# An antibody Fv against a bacterial helix-turn-helix protein

Target, an HTH cro/C1-type domain-containing protein: MSFELVVKNGKTFALVPVTEYEDALAEMELHDDLRTFAAAKARLDAGEDEAIPLSIVTRRLSGENPVKIWREYRQITQEQLAQTSGVSRGMIGGIEAGHKQAGVATLKKLATALKCDFGNLA

Starting antibody, heavy chain (HC) and light chain (LC): VH: EVQLQQSGPELVQPGASVKISCKTSGYDFDDYSMHWVKQSHGKSLEWIGGIDPDDGSTSYKQSFKDKATLTVDKSSSTAYMELNSLTSEDSAVYYCATIPLEYWGQGTLVTVSA VL: DILLTQSPAILSVSPGERVSFSCRASQSVSNYLHWFQQRINGSPRLLIEYASTLASGIPSRFSGSGSGTDFTLTINSVESEDIADYYCQQLYSKPKTFGSGTKLEIK

Folding the sequences together gives this model.
């Protein structure tokens, strides 16, 4: 089995067949987060969503907080996210660290400011 | 539903201080920053500053750093702005707003007269 | 500080006409720009958030477009209740800043 390599922004990525990717996800203890990512991929394939790099999915699988993942993908600080979302910086820090649980309204404000779908943060 | 209720109008003398309150309801006070905006008669809106109700940290527009002091009382879900050393140039309507500037208070008229 | 320049200062139109309000930023604010309506004796009311998203409860005749430095608010068929001042506001960087406003008058 061989993987096609793709260079983007000076970094090398491997293309992984979807079935192998899905098998690896099923063997991890992060099934709820993986279903969220799989749903986003399906919407992308249907032309409904932004392309999501495999690196975002990999970080979600490693247990990183999705707000942190998307904020870093957009290359903005917690203070900049607070500025643009209206959510307090303390709340953002607590959410990312796992010390606070965001409600639906807060996640919607964060998703809009991060230019992603609510489902990517849930 | 989200409501921001400000304290009533103030008529004060030059050199005095005033403290305007903004009592909130209908949302989780600690989740969103509170902002204050000045509008002088016939003029545009001017951002004064904001406060993070979770830890009390503040940011101010440079021209208001020595004029305004923002605080919060978490137990009553109320934000405050104190304006010091008042002059006639401070006569304006002052608004509180949150989420981010989606909900506004009704405004508080401050009139500074000799 | 990011300067927001609104033009024209006054728009005077007949009911039913399409109008556009311009806001130009002195540097890029990406899509982090809001539009507000303020009727006489009223508080500002959010119309458009993030350049193009219609705020809750706002009639569909309002729309927003643009990104970076050039932004437009459009009312596709002006109604008499639309008599107001209109402001753009950026939330990209501190301090948050507002434009000087455009007054809409109905003939």
């Amino acid at each position: 089995m061989s993987f096609e390599l793709v260079v983007k922004n000076g970094k090398t990525f491997a293309l992984v067949p979807v079935t192998e990717y899905e098998d690896a996800l099923a063997e991890m203890e992060l099934h709820d987060d993986l279903r969220t990512f799989a749903a986003a991929k399906a919407r992308l394939d249907a032309g409904e969503d932004e392309a999501i790099p495999l690196s975002i999915v990999t970080r979600r699988l490693s247990g990183e907080n999705p707000v942190k993942i998307w904020r870093e993908y957009r290359q903005i600080t917690q203070e900049q996210l607070a500025q643009t979302s209206g959510v307090s910086r303390g709340m953002i820090g607590g959410i990312e660290a796992g010390h606070k649980q965001a409600g639906v309204a807060t996640l919607k404000k964060l998703a809009t400011a991060l230019k992603c779908d609510f489902g990517n943060l849930a | 539903e989200v409501q921001l209720q400000q304290s009533g109008p103030e008529l004060v003398q030059p050199g005095a201080s005033v403290k305007i309150s903004c009592k909130t309801s209908g949302y989780d006070f600690d989740d969103y920053s509170m902002h204050w905006v000045k509008q002088s008669h016939g003029k545009s809106l001017e951002w004064i500053g904001g406060i993070d109700p979770d830890d009390g940290s503040t940011s101010y527009k440079q021209s208001f750093k020595d004029k305004a002091t923002l605080t919060v009382d978490k137990s009553s879900s109320t934000a405050y702005m104190e304006l010091n050393s008042l002059t006639s140039e401070d006569s304006a309507v002052y608004y509180c707003a949150t989420i981010p500037l989606e909900y506004w208070g009704q405004g508080t008229l401050v009139t500074v007269s000799a | 500080d990011i300067l927001l320049t609104q033009s024209p200062a006054i728009l005077s139109v007949s009911p039913g006409e399409r109008v556009s309000f311009s806001c130009r930023a002195s540097q890029s604010v990406s899509n982090y720009l809001h539009w507000f309506q303020q009727r006489i004796n009223g508080s500002p009311r959010l119309l458009i958030e993030y350049a193009s998203t219609l705020a809750s409860g706002i009639p569909s005749r309002f729309s927003g477009s643009g990104s970076g430095t050039d932004f437009t608010l459009t009312i596709n068929s002006v109604e008499s209740e639309d008599i107001a001042d209109y402001y753009c506001q950026q939330l990209y960087s501190k301090p948050k800043t507002f434009g000087s406003g455009t007054k809409l008058e109905i003939k």

The site runs from target E79 through the G86–S88 loop to M91, and includes K100 and the stretch from A105 to K115. Antibody residues always carry HC or LC, while bare names belong to the target. Numbering is sequential along each chain.

Every structure and binding outcome here is computed, not measured. Each design is compared with the reference, the best design so far, which at first is the starting antibody.

## Around target Q83 to S88

HC S33 hydrogen-bonds to the G86 backbone through both backbone and side chain. Does S to T at position 33 make a stronger or weaker binder? Neither: it is predicted to be on par. Only the backbone bond remains, so the other seems dispensable.

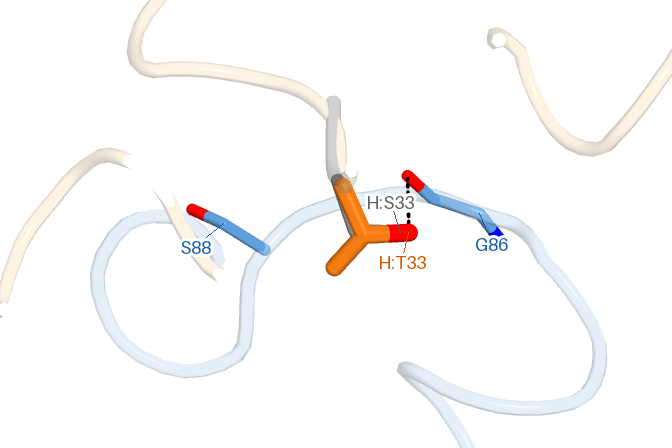
HC S to T at position 33 near G86 and S88, with the old side chain gray, the new orange and the target blue. Dashes in these pictures mark polar contacts in a single prediction; only those that persist from model to model count as bonds in the text.

HC D30 and HC D31 bond to S88 through their backbones, and the latter also touches M91 and bonds to T106. LC L91 bonds to Q83 and rests on T84. What is the effect on affinity of HC D to T at position 30, HC D to V at 31 and LC L to F at 91? Positive, as predicted, and this becomes the reference. Those contacts persist except the T106 bond, and LC S93 also loses a bond to Q83. Greasier side chains may suit M91 and T84, but no single mutation can be credited.

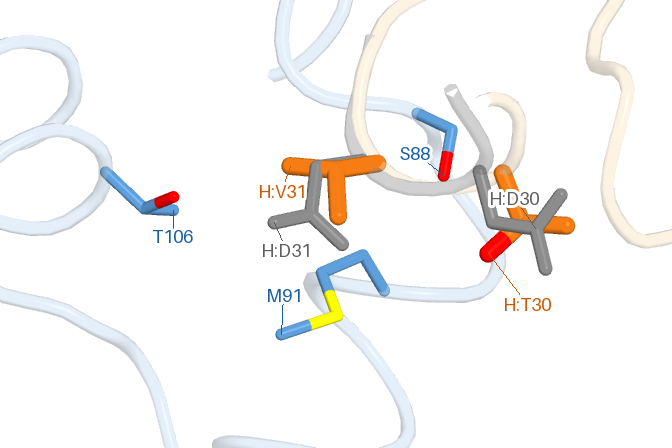
HC D to T at position 30 and D to V at 31, with S88, M91 and T106.

HC P100 lies against S85, G86 and K109. For someone deciding what to order, does P to L at position 100 bind better or worse? Better, by prediction, and it is carried forward. Leucine gives up K109 and reaches T84. Its longer nonpolar side chain probably covers this patch more fully, outweighing the loss of an HC D54 contact with G90 and an LC K96 bond to Q83.

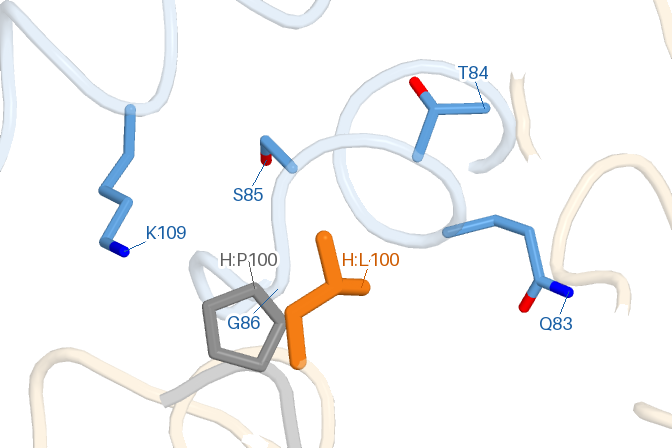
HC P to L at position 100, with Q83 through G86 and K109.

LC Y92 only grazes Q83 and T84. Would Y to F at position 92 make a poorer binder? No, modelled binding is about as good as before. The ring stays peripheral, so its hydroxyl likely adds little.

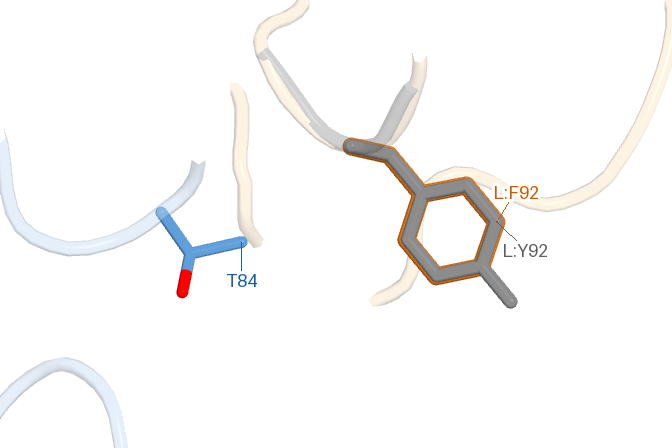
LC Y to F at position 92, near T84.

HC L100 covers T84 to G86, HC E102 forms a salt bridge with K109, and LC F91 meets Q83 and T84. Is binding stronger or weaker with HC L to A at position 100, HC E to N at 102 and LC F to I at 91? Weaker, in the prediction. HC A100 touches only K109 and the salt bridge disappears, while LC I91 keeps its contacts. Lost packing and lost charge pairing are both plausible causes, despite gains by LC Y32 and LC K96.

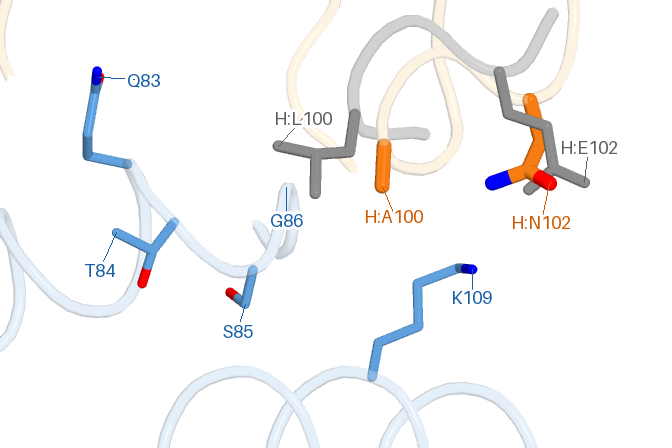
HC L to A at position 100 and E to N at 102, with Q83 through G86 and K109.

## The first and second HC loops

HC Y32 rests on V87, and HC D54 pairs with K100. What is the effect of Y to L at position 32 together with D to W at 54? The computed effect on affinity is strongly negative. HC W54 reaches G90, M91 and K100, but HC L32 leaves V87 for K109, and HC V31 loses touch with T106. Either removing the tyrosine or adding so bulky a ring could be responsible.

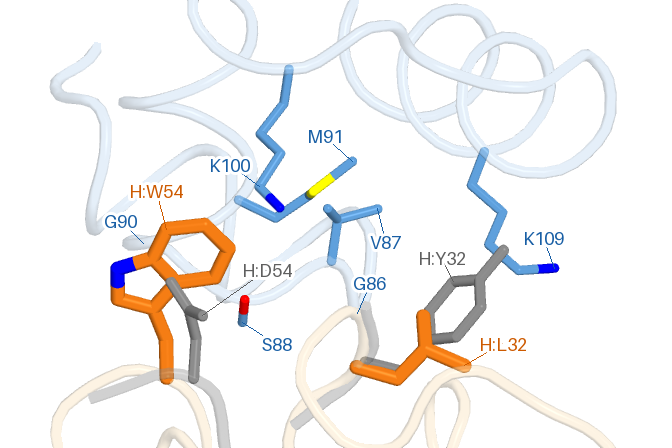
HC Y to L at position 32 and D to W at 54, with G86 through S88, G90, M91, K100 and K109.

HC T30 bonds to S88 through its backbone. Does T to L at position 30 bind better or worse? Neither; predicted binding is about the same. The bond survives, as one that needs no particular side chain should.

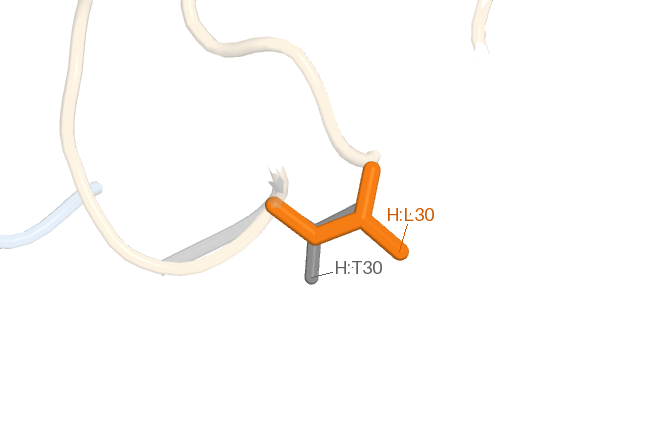
HC T to L at position 30, with no target residue close enough to draw.

HC S33 holds G86 backbone to backbone, and HC D54 still has its salt bridge to K100. Would S to T at position 33 plus D to L at 54 make a poorer binder? No, a better one by prediction, and it becomes the reference. HC T33 keeps the bond, while HC L54 settles against G90, M91 and K100. Since the threonine alone made no difference earlier, leucine is the likelier cause. Methionine and the hydrocarbon stem of lysine offer it a nonpolar surface.

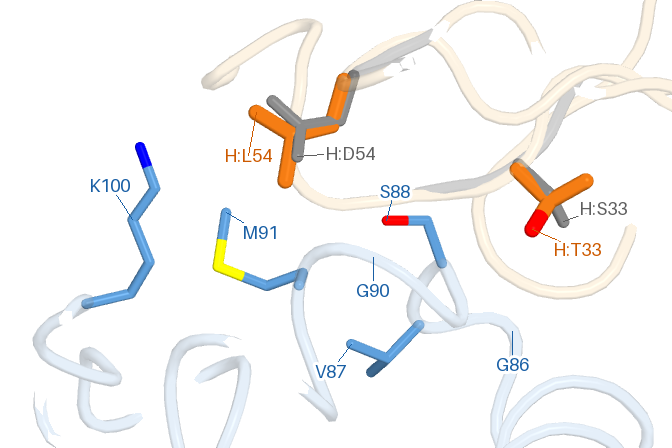
HC S to T at position 33 and D to L at 54, with G86 through S88, G90, M91 and K100.

## The LC loops and the patch at target M91

LC S52 has no lasting contact with the target. Is S to T at position 52 stronger or weaker? Neither, in the model. Threonine also stays out of contact, which probably explains it.

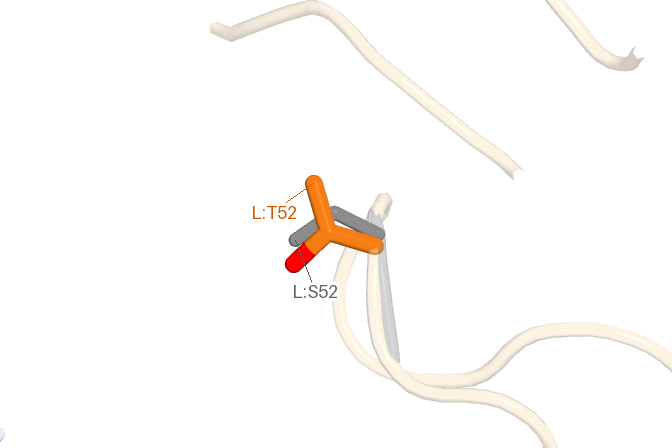
LC S to T at position 52, with no target residue close enough to draw.

LC Y32 lies on T84 and K115 and bonds to the A113 backbone, while LC Y92 brushes Q83. What is the effect of Y to H at position 32 with Y to N at 92? Essentially null for predicted affinity. LC H32 retains only T84, LC N92 stays marginal, and LC S93 loses its bond to Q83. The contacts do not explain why these losses cost so little.

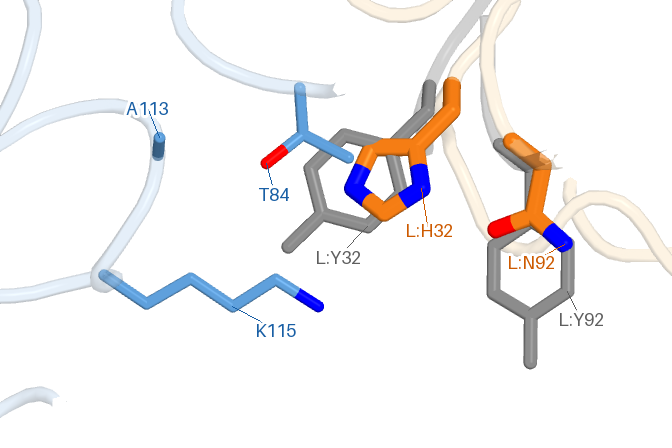
LC Y to H at position 32 and Y to N at 92, with T84, A113 and K115.

Does Y to N at position 92 alone, replacing the LC tyrosine that brushes Q83, bind better or worse? Neither; the prediction hardly moves. Asparagine is just as loosely engaged, suggesting that no ring is needed here.

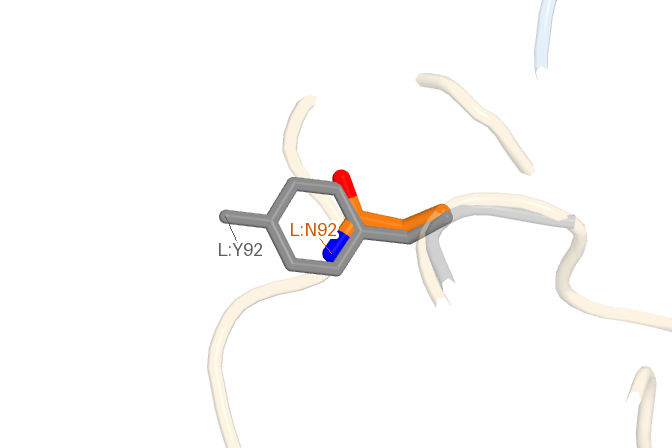
LC Y to N at position 92, with no target residue close enough to draw.

HC L54 nestles against G90, M91 and K100. Would L to R at position 54 make a poorer binder? Yes, a far poorer one by prediction. No reliable bound structure emerges, so its contacts are unknown. A long, positive side chain might be repelled by K100 and nearby R89.

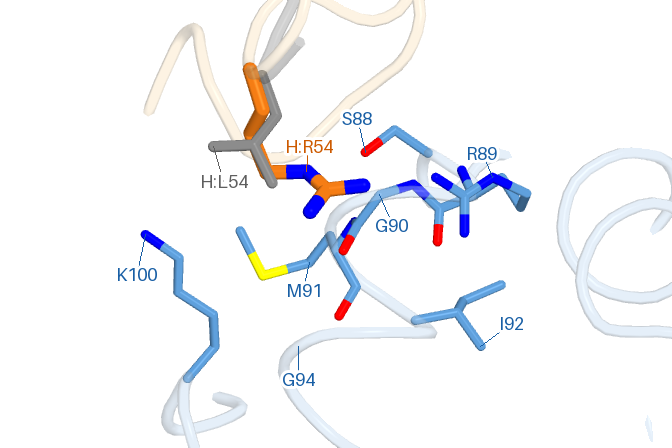
HC L to R at position 54, laid onto the reference's pose, with S88 through I92, G94 and K100.

LC Y32 engages T84, A113 and K115, and LC K96 barely reaches Q83. Is binding stronger or weaker with Y to H at position 32 and K to Y at 96? Weaker, as modelled. LC Y96 bonds to and leans on Q83, but LC H32 keeps only T84 and LC S93 loses its Q83 bond. The histidine was tolerated before, so suspicion falls on LC Y96 or the combination.

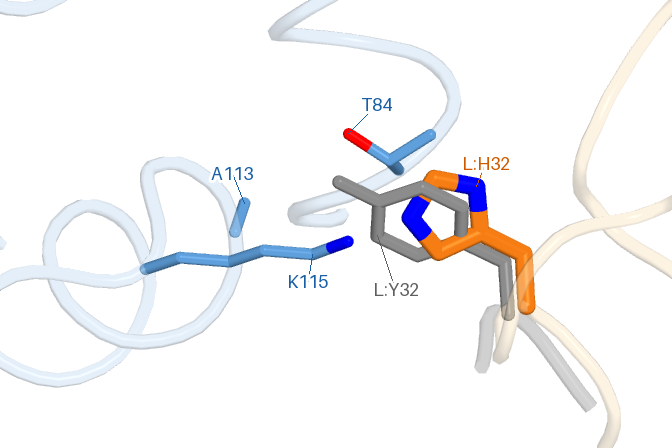
LC Y to H at position 32, with T84, A113 and K115.

HC I99 only skims K109. What is the effect of HC I to A at position 99 alongside LC Y to H at 32 and LC K to Y at 96? Negative for predicted affinity. HC A99 stays marginal and the two LC residues sit as before. HC V31 loses M91, HC D52 its packing on S88 and HC L100 its hold on T84, despite small gains elsewhere. The LC pair already fares worse without the alanine, whose own effect is unclear.

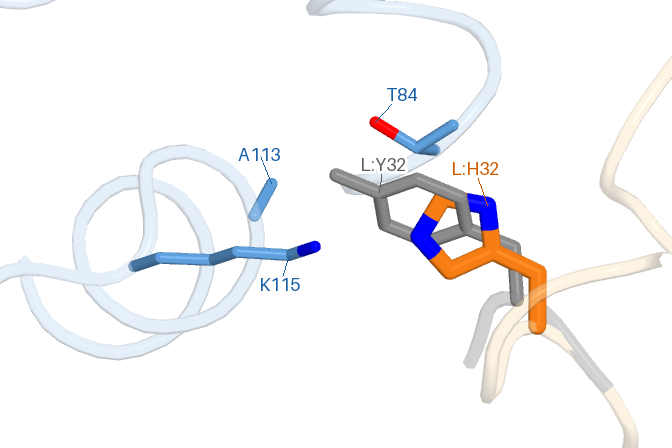
This design's LC Y to H at position 32, with T84, A113 and K115.

Does LC S to T at position 52, where serine makes no steady contact, bind better or worse when combined with LC Y to H at 32 and K to Y at 96? Worse; predicted binding drops. LC T52 stays clear of the target, LC H32 touches only T84, and LC Y96 bonds to Q83 while LC S93 lets go. The shared pair is again the likely cause.

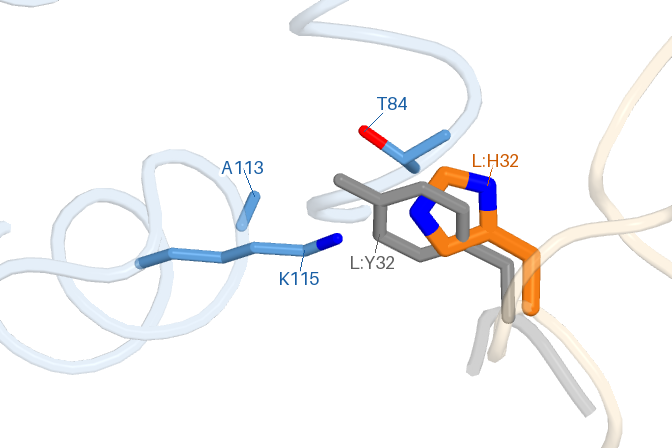
LC Y to H at position 32 in this combination, with T84, A113 and K115.

HC L54 covers G90, M91 and K100, and LC F91 holds Q83 and T84. Would HC L to T at position 54 with LC F to Q at 91 make a poorer binder? Yes, a much poorer one is predicted. HC T54 reaches only G90, LC Q91 hardly meets its partners, and HC L100 loses T84. A new salt bridge from LC E49 to K109 does not compensate. Both mutations remove nonpolar surface, and either could account for the drop.

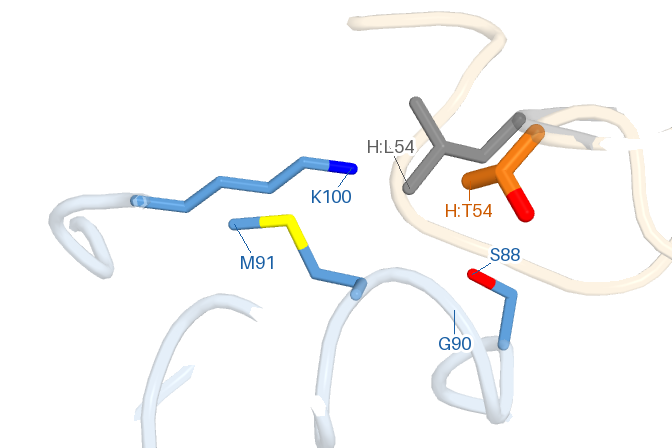
HC L to T at position 54, with S88, G90, M91 and K100.

## The whole interface

The best design carries HC T30, HC V31, HC T33, HC L54, HC L100 and LC F91. Its modelled interface is confident, and it is predicted to bind far better than the start.

Its sequence: VH: EVQLQQSGPELVQPGASVKISCKTSGYDFTVYTMHWVKQSHGKSLEWIGGIDPLDGSTSYKQSFKDKATLTVDKSSSTAYMELNSLTSEDSAVYYCATILLEYWGQGTLVTVSA VL: DILLTQSPAILSVSPGERVSFSCRASQSVSNYLHWFQQRINGSPRLLIEYASTLASGIPSRFSGSGSGTDFTLTINSVESEDIADYYCQQFYSKPKTFGSGTKLEIK

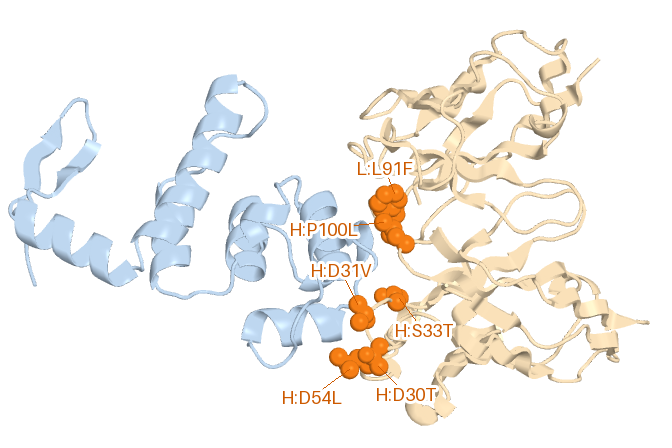
The final complex, target pale blue and antibody pale orange, with side chains that differ from the start as orange spheres.

What does this target want from a binder? The predictions favor backbone hydrogen bonds to G86, S88 and Q83, surrounded by nonpolar packing. Leucine at HC 100, over T84 to G86, has the clearest support, followed by leucine at HC 54, over G90, M91 and K100. The favored design also places HC V31 on M91, HC Y32 on V87 and LC F91 on T84, though none was tested alone. Its charges complement the target's: HC E102 with K109, HC D55 with R89 and LC K94 with E79.

HC 30, HC 33, LC 52 and LC 92 tolerate the substitutions tried. The predictions argue against arginine at HC 54 and against pairing LC H32 with LC Y96. With less certainty about the individual culprit, they also disfavor combinations that shrink or add polarity to the packing residues, put tryptophan at HC 54, or give up the HC E102 salt bridge.